The target is a bacterial cupin domain-containing protein. The site considered here brings together a strand near its N terminus, the loop and helical residues that follow, and a helix near its C terminus. The binder is a nanobody, a single antibody domain with three variable loops, CDR1 to CDR3, on a conserved framework. Nothing here has been measured; all structures and outcomes are computed predictions.

Target sequence: MTSAYMQYPTGLDFCPLLEGLERDHCQCPHWGYVIEGSIRVNYEDGTEEVVGAGEIYYWPSGHTVFVEEAVKMVEFSPHDQMSQVLAHVVGKL

Starting nanobody sequence: QVQLVESGGGLVQAGGSLRLSCAASGSDFDFPIAGWYRQAPGKQRELVAAIFSFGYTLYADSVKGRFTLSRDNAKNTVYLQMNSLKPEDTAVYYCNVYHVGKYWGQGTQVTVSS

Predicted complex (target, then binder):
Amino acid sequence: MTSAYMQYPTGLDFCPLLEGLERDHCQCPHWGYVIEGSIRVNYEDGTEEVVGAGEIYYWPSGHTVFVEEAVKMVEFSPHDQMSQVLAHVVGKL
Amino acid sequence: QVQLVESGGGLVQAGGSLRLSCAASGSDFDFPIAGWYRQAPGKQRELVAAIFSFGYTLYADSVKGRFTLSRDNAKNTVYLQMNSLKPEDTAVYYCNVYHVGKYWGQGTQVTVSS
Repeated sequence: MTSAYMQYPTGLDFCPLLEGLERDHCQCPHWGYVIEGSIRVNYEDGTEEVVGAGEIYYWPSGHTVFVEEAVKMVEFSPHDQMSQVLAHVVGKL
Repeated sequence: QVQLVESGGGLVQAGGSLRLSCAASGSDFDFPIAGWYRQAPGKQRELVAAIFSFGYTLYADSVKGRFTLSRDNAKNTVYLQMNSLKPEDTAVYYCNVYHVGKYWGQGTQVTVSS
């Protein structure tokens, strides 16, 4: 498991950064807690949810995210899957 | 608007070392992702190293064990320590940060003579 304290700015969109992964979505599951701000998750089936301050989340495989309001959050992920996603994200820069 | 200034490049003999610096101006250097890319004449730009604000670091296979990327938040600066330099490391090195969009420095030349 990898744990991360993350700070992401308003408007950060992971959708283009995840293109090329399986079905163009992050397949690494995430568990976490939003300290402040808000983040929108879009799933492969077309559903979405918004996670705001004080909320716990579980994002199963097959998601993209967009930062609606600059977010501070703590997130836990399987180490090997997360490393692969992060390497892919760097390659899309 | 963010401006990135690279420094520390130059001419060095094979086996030598250089330390590149990238300083952000115009805003705080609190970007999710920062890194270094390089481009040799006639080749495509390639990733050298990247660091996420939460500590994940990635290196190109060709530089692992020789280059070390680090970040000094107090100085809004990212450093690339390059050791055991080889002629094939000769390139223009570009600092890059990602925020809501990509920002690039002007580049600094590194030349490694045999």

Residues are numbered sequentially along each chain, without an antibody numbering scheme. In the starting model, nanobody CDR2 and nearby framework residues lie against the target helix from S83 to V90, while nanobody F54 also reaches the target strand at A4 and M6. CDR1 and CDR3 meet the target around P9 and L12 and at its last residue, L93. Each variant is built on the best design so far, initially the starting nanobody.

## Variant 1: I33L

In CDR1, I33 rests against target L93. The model says that I33L leaves the interface about as strong as before, and the substitution is not kept. Leucine reaches target V90 as well as L93, but framework Y37 loses its hydrogen bond to the V90 backbone. The gain and loss may offset each other.

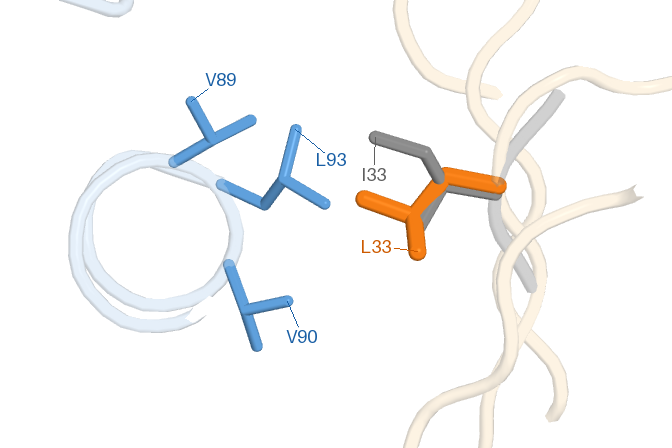
I33L beside target V89, V90 and L93, with the old side chain gray, the new one orange and target residues blue. These views use one predicted model apiece and draw its polar contacts as dashes; the discussion ignores those that don't recur across predictions.

## Variant 2: I33P and F52R

Proline replaces I33, next to target L93, and arginine replaces CDR2 residue F52, which lies on target L86, V89 and V90. This variant is expected to lose much of its affinity and is discarded. No reliable binding arrangement emerges. Proline could distort CDR1, and arginine brings charge to a hydrophobic patch, but their effects cannot be separated.

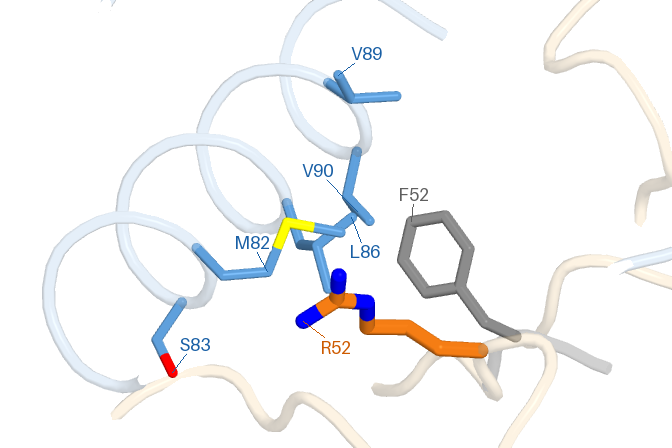
F52R near target M82, S83, L86, V89 and V90, with the variant overlaid on the earlier design's pose.

## Variant 3: N96D and Y98P

Both substitutions fall in CDR3, where N96 grazes target L93 and Y98 contacts target L12, L17 and L93. According to the prediction, the variant binds far worse than the starting design, which stays in place. The complex is too uncertain for contacts to be assigned. Plausible causes are the lost aromatic ring, proline's constraint on the backbone and the added negative charge.

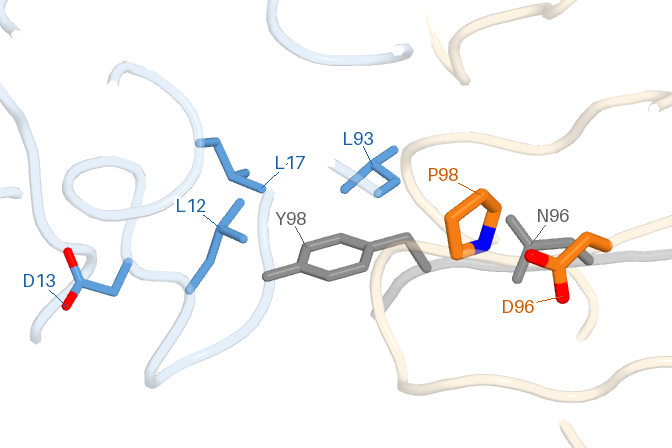
Y98P and N96D with target L12, D13, L17 and L93.

## Variant 4: Y56L

Y56 in CDR2 sits against S83 and L86 of the target helix. With Y56L, predicted binding deteriorates relative to the best design so far, so tyrosine stays. Leucine holds target L86 but loses S83, suggesting that a short, branched side chain covers less of the helix than the ring does.

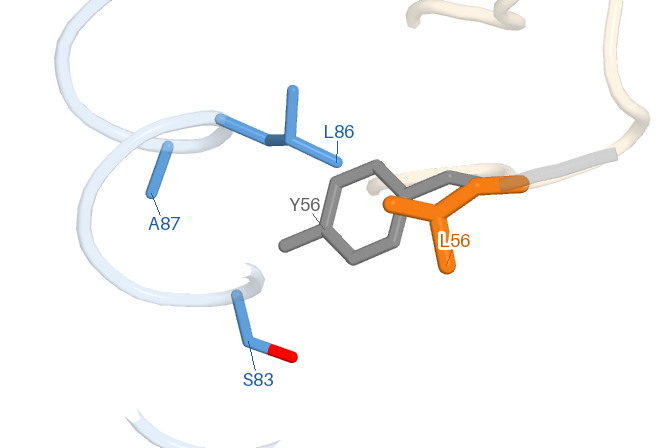
Y56L with target S83, L86 and A87.

## Variant 5: Y56M

The same tyrosine, touching target S83 and L86, now becomes methionine. The model says that Y56M weakens the interface, and it is set aside. Methionine also retains only target L86. Since a longer, more flexible chain does not restore the contact, the position probably benefits from tyrosine's flat ring, its hydroxyl group or both.

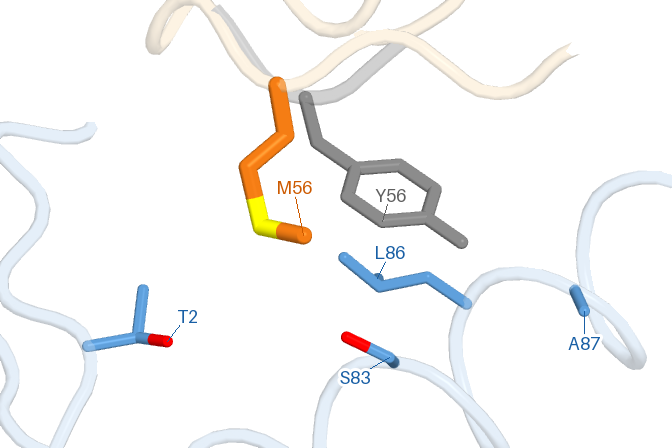
Y56M with target T2, S83, L86 and A87.

## Variant 6: F54L, Y56W and Y98F

Three aromatic residues change together: F54, which touches target A4, M6 and L86; Y56, on target S83 and L86; and Y98, on target L12, L17 and L93. The variant is predicted to suffer a large loss of affinity and is dropped. It cannot be placed on the target with confidence. A lost ring at 54, extra bulk at 56 or a missing hydroxyl at 98 could each contribute.

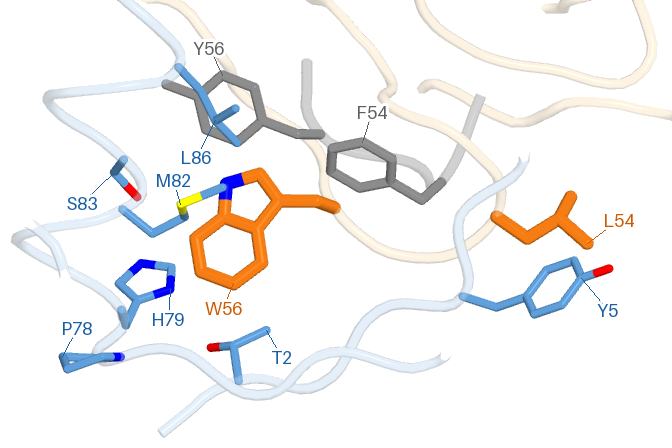
Y56W and F54L with target T2, Y5, P78, H79, M82, S83 and L86.

## Variant 7: F52K

Here the only change is to F52, whose ring covers target L86, V89 and V90. According to the prediction, the F52K variant binds far worse, so phenylalanine remains. Lysine contacts target Y8, F14 and L86, leaving V89 and V90. Nanobody F54 gives up its former partners for packing and a backbone hydrogen bond with target Y5. A charged residue apparently cannot replace the ring on this hydrophobic surface, and the new contacts do not compensate.

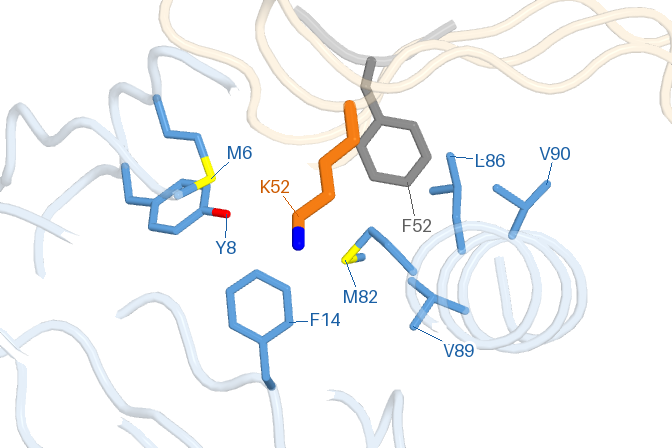
F52K with target M6, Y8, F14, M82, L86, V89 and V90.

## Variant 8: H99S

H99 in CDR3 leans on target P9. With H99S, predicted binding improves, and this variant becomes the best design so far. Serine only brushes target P9 and L12. Elsewhere, nanobody K102 gains a hydrogen bond to the backbone of target L93, while nanobody Y37 loses its bond to target V90. The smaller side chain may let CDR3 settle more comfortably.

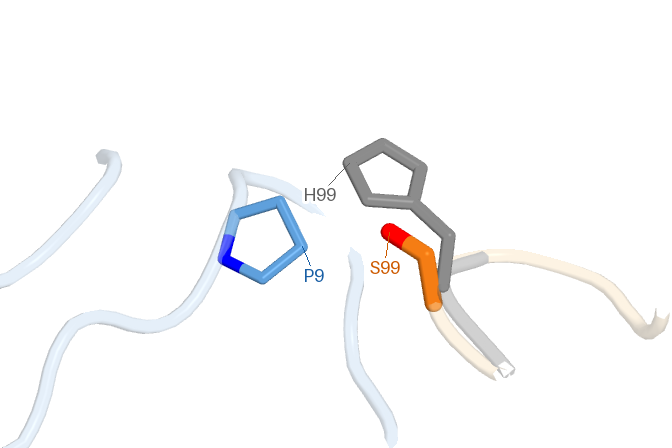
H99S with target P9.

## Variant 9: F54L and S99L

Leucine replaces both F54, on target A4, M6 and L86, and the new S99, in light contact with target P9 and L12. The model says that the pair greatly weakens the interface, and neither is kept. Nanobody L54 touches target M6, M82 and L86, and L99 meets target P9. Nanobody D30 gains hydrogen bonding to the backbone of target Q7, while K102 loses its bond to target L93. Either removing the ring at 54 or restoring bulk at 99 could be responsible.

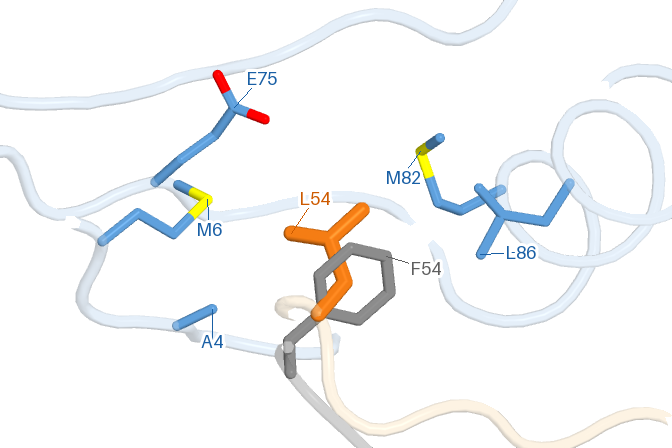
F54L near target A4, M6, E75, M82 and L86, with the old binder overlaid on the new pose.

## Variant 10: D30S, I33L and L58D

In CDR1, D30 skims target Q7 and I33 contacts target L93; in CDR2, L58 lies on target A87 and V90. The variant is expected to lose affinity and is not adopted. S30 lightly touches target Q7 and P9, L33 adds target V90, and D58 loses target A87. Because I33L alone made little difference earlier, aspartate against a nonpolar stretch of helix is a reasonable suspect, though it is not tested separately.

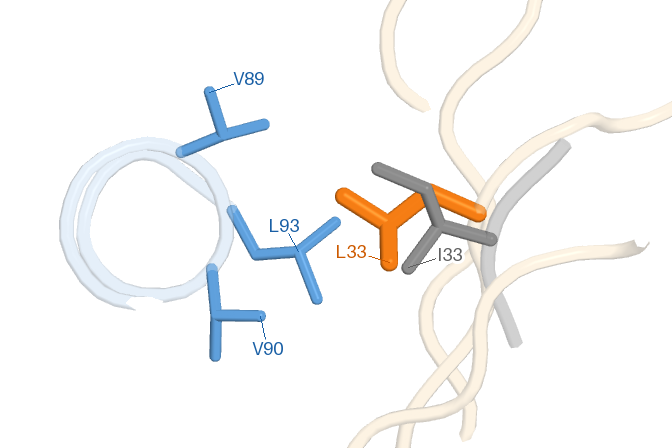
I33L with target V89, V90 and L93.

## Variant 11: F54Y and K102R

F54 spans target A4, M6 and L86, while K102 in CDR3 lies against target L93 and hydrogen-bonds to its backbone. According to the prediction, this variant binds far worse than the best design so far, and it is discarded. Y54 loses target L86, R102 bonds to the backbone of target K92 instead, and nanobody Y56 loses its packing against target S83. Nanobody Y37 and Y98 gain hydrogen bonds to the target backbone, to no net benefit. The added hydroxyl at 54 may fit poorly among nonpolar neighbors, but arginine could share the blame.

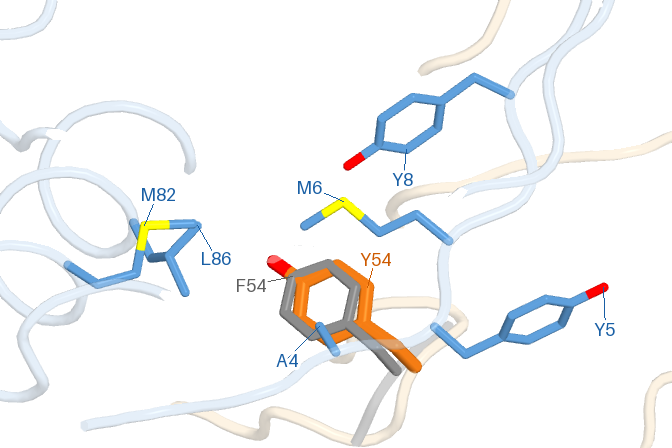
F54Y with target A4, Y5, M6, Y8, M82 and L86.

## Variant 12: P32Q, I33L and L58F

P32 in CDR1 contacts target Y8 and P9, I33 meets target L93, and L58 covers target A87 and V90. With these substitutions, computed binding deteriorates, and none is carried forward. Q32 adds target L12 and a hydrogen bond to the Q7 backbone, L33 adds target V90, and F58 adds target L86. These richer contacts do not explain the result.

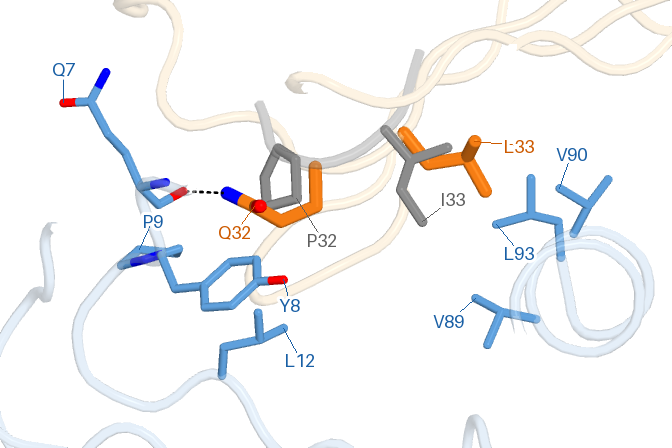
P32Q and I33L with target Q7, Y8, P9, L12, V89, V90 and L93.

## Variant 13: D30Q

Nanobody D30 makes only glancing contact with target Q7. The model says that D30Q leaves the interface essentially intact, and aspartate is retained. Glutamine touches Q7 just as lightly, suggesting that the charge at this peripheral position matters little.

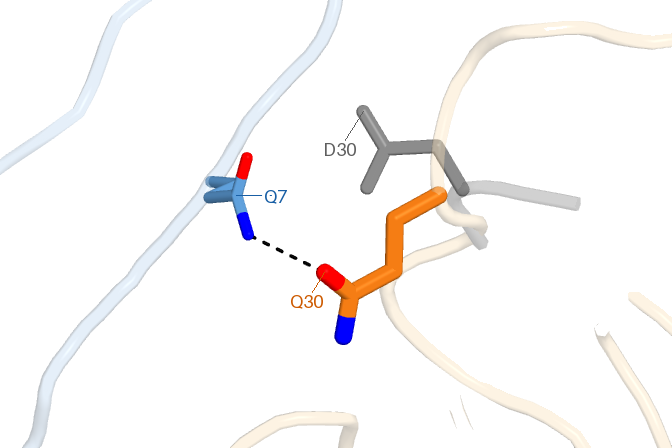
D30Q with target Q7.

## Variant 14: K102I

Nanobody K102 provides both packing and a hydrogen bond at target L93. The K102I variant is expected to keep roughly the affinity of the best design so far, and does not replace it. Isoleucine preserves the packing without the bond, and nanobody P32 picks up target L12. Neither lysine's charge nor its hydrogen bond seems essential.

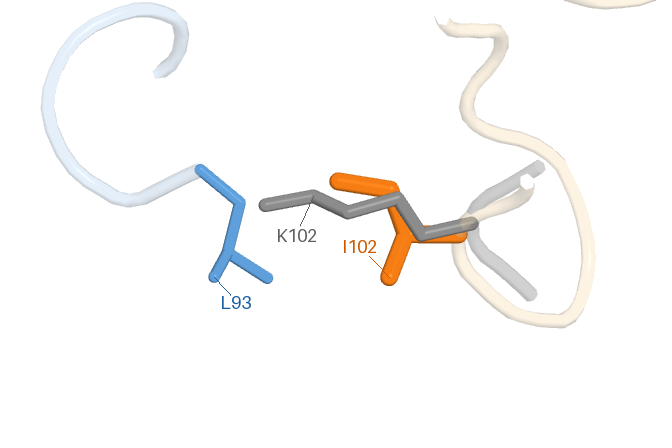
K102I with target L93.

## Variant 15: F52D

Aspartate replaces the F52 ring that rests on target L86, V89 and V90. According to the prediction, the variant binds worse, and it is set aside. D52 keeps only target L86, and the nanobody shifts: its F54 loses target L86, its Y56 loses target S83, and its D30 bonds to the backbone of target Q7. With both charges now disfavored, position 52 appears to need a hydrophobic side chain.

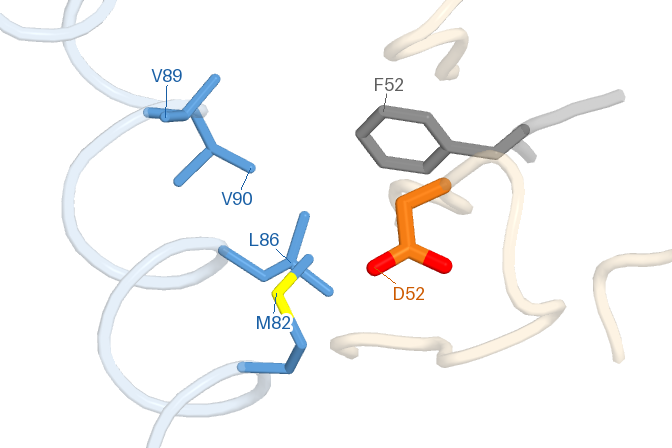
F52D with target M82, L86, V89 and V90.

## Variant 16: P32I and G101D

P32 lies against target Y8 and P9, whereas G101 in CDR3 has no consistent contact with the target. For this pair, predicted binding improves, and both substitutions join H99S in the best design so far. I32 extends to target L12, D101 still has no regular partner, and nanobody V100 loses target G11. Added hydrophobic packing at 32 is a plausible reason, although D101 could act through the shape of CDR3.

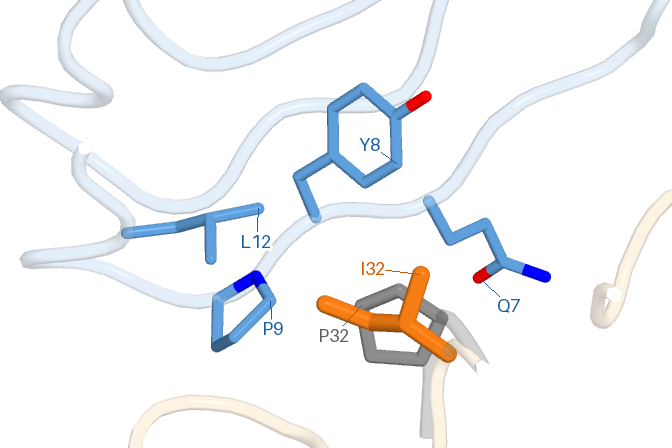
P32I with target Q7, Y8, P9 and L12.

## Variant 17: Y98W, V100G and K102S

Within CDR3, Y98 contacts target L12, L17 and L93, V100 contacts target P9, and K102 contacts target L93. The model says that these substitutions strengthen the interface, and all three are kept. W98 adds target F14, while G100 and S102 make only faint contacts. In the framework, W104 reaches target L93 and Y37 regains its bond to the backbone of target V90. Tryptophan may fill the hydrophobic patch better as its smaller neighbors make room, but the credit belongs to the combination.

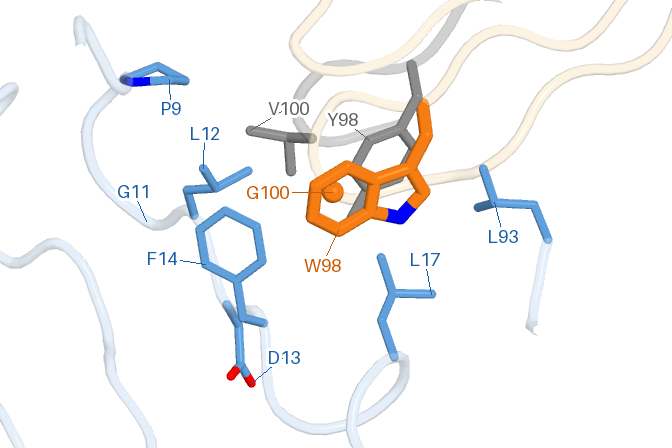
Y98W and V100G with target P9, G11, L12, D13, F14, L17 and L93.

## Variant 18: I33A

Nanobody I33, still against target L93, is shortened to alanine. The variant is predicted to gain affinity, and I33A is kept. A33 merely grazes target V90, but nanobody F54 now reaches target Y8, and Y56 extends to target H79 and M82. Some packing is lost, including nanobody I32 with target L12 and F52 with target V89. Whereas the equally bulky leucine changed little in the starting design, a smaller residue may let CDR2 seat more favorably.

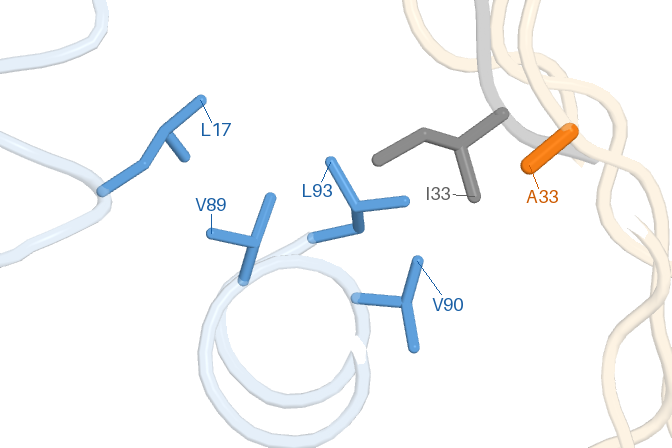
I33A with target L17, V89, V90 and L93.

## The resulting design

The best design overall is variant 18, which carries P32I, I33A, Y98W, H99S, V100G, G101D and K102S. It is predicted to bind far better than the starting nanobody, and its interface is modelled with confidence.

Final sequence: QVQLVESGGGLVQAGGSLRLSCAASGSDFDFIAAGWYRQAPGKQRELVAAIFSFGYTLYADSVKGRFTLSRDNAKNTVYLQMNSLKPEDTAVYYCNVWSGDSYWGQGTQVTVSS

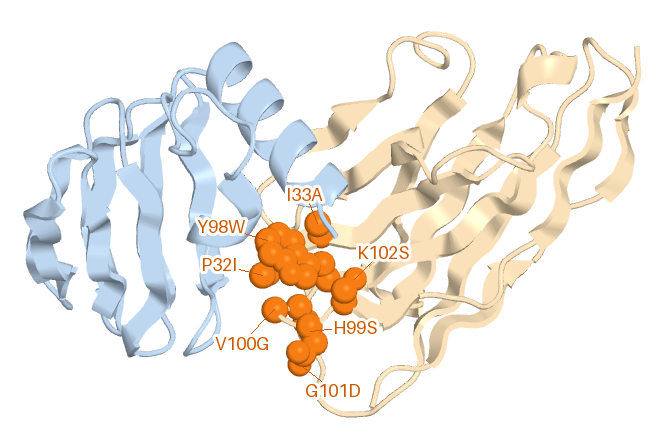
The whole final complex, with the target pale blue, the nanobody pale orange and side chains that differ from the start as orange spheres.

## What this target wants from a binder

The predictions favor a largely hydrophobic interface carried by aromatic side chains. In CDR2, F52 covers target L86 and V90, F54 links the target strand at A4, M6 and Y8 to L86, and Y56 lies along the target helix from H79 to L86. In CDR3, W98 gathers target L12, F14, L17, V89 and L93. Nanobody I32 and L58 add aliphatic packing, while framework Y37, L47 and W104 support the contact around target V90 and L93.

Around these anchors, the predictions favor small residues: alanine at nanobody position 33, serine at 99 and, in combination with W98, glycine at 100 and serine at 102. Positions 30 and 102 tolerate some change. The clearest things to avoid are charge at 52 and aliphatic replacements for Y56. Replacing F54 or L58, or placing proline at 33 or 98, is also suspect, though tested only alongside other substitutions. Extra contacts and hydrogen bonds alone do not ensure better predicted binding, especially when the aromatic packing is disturbed.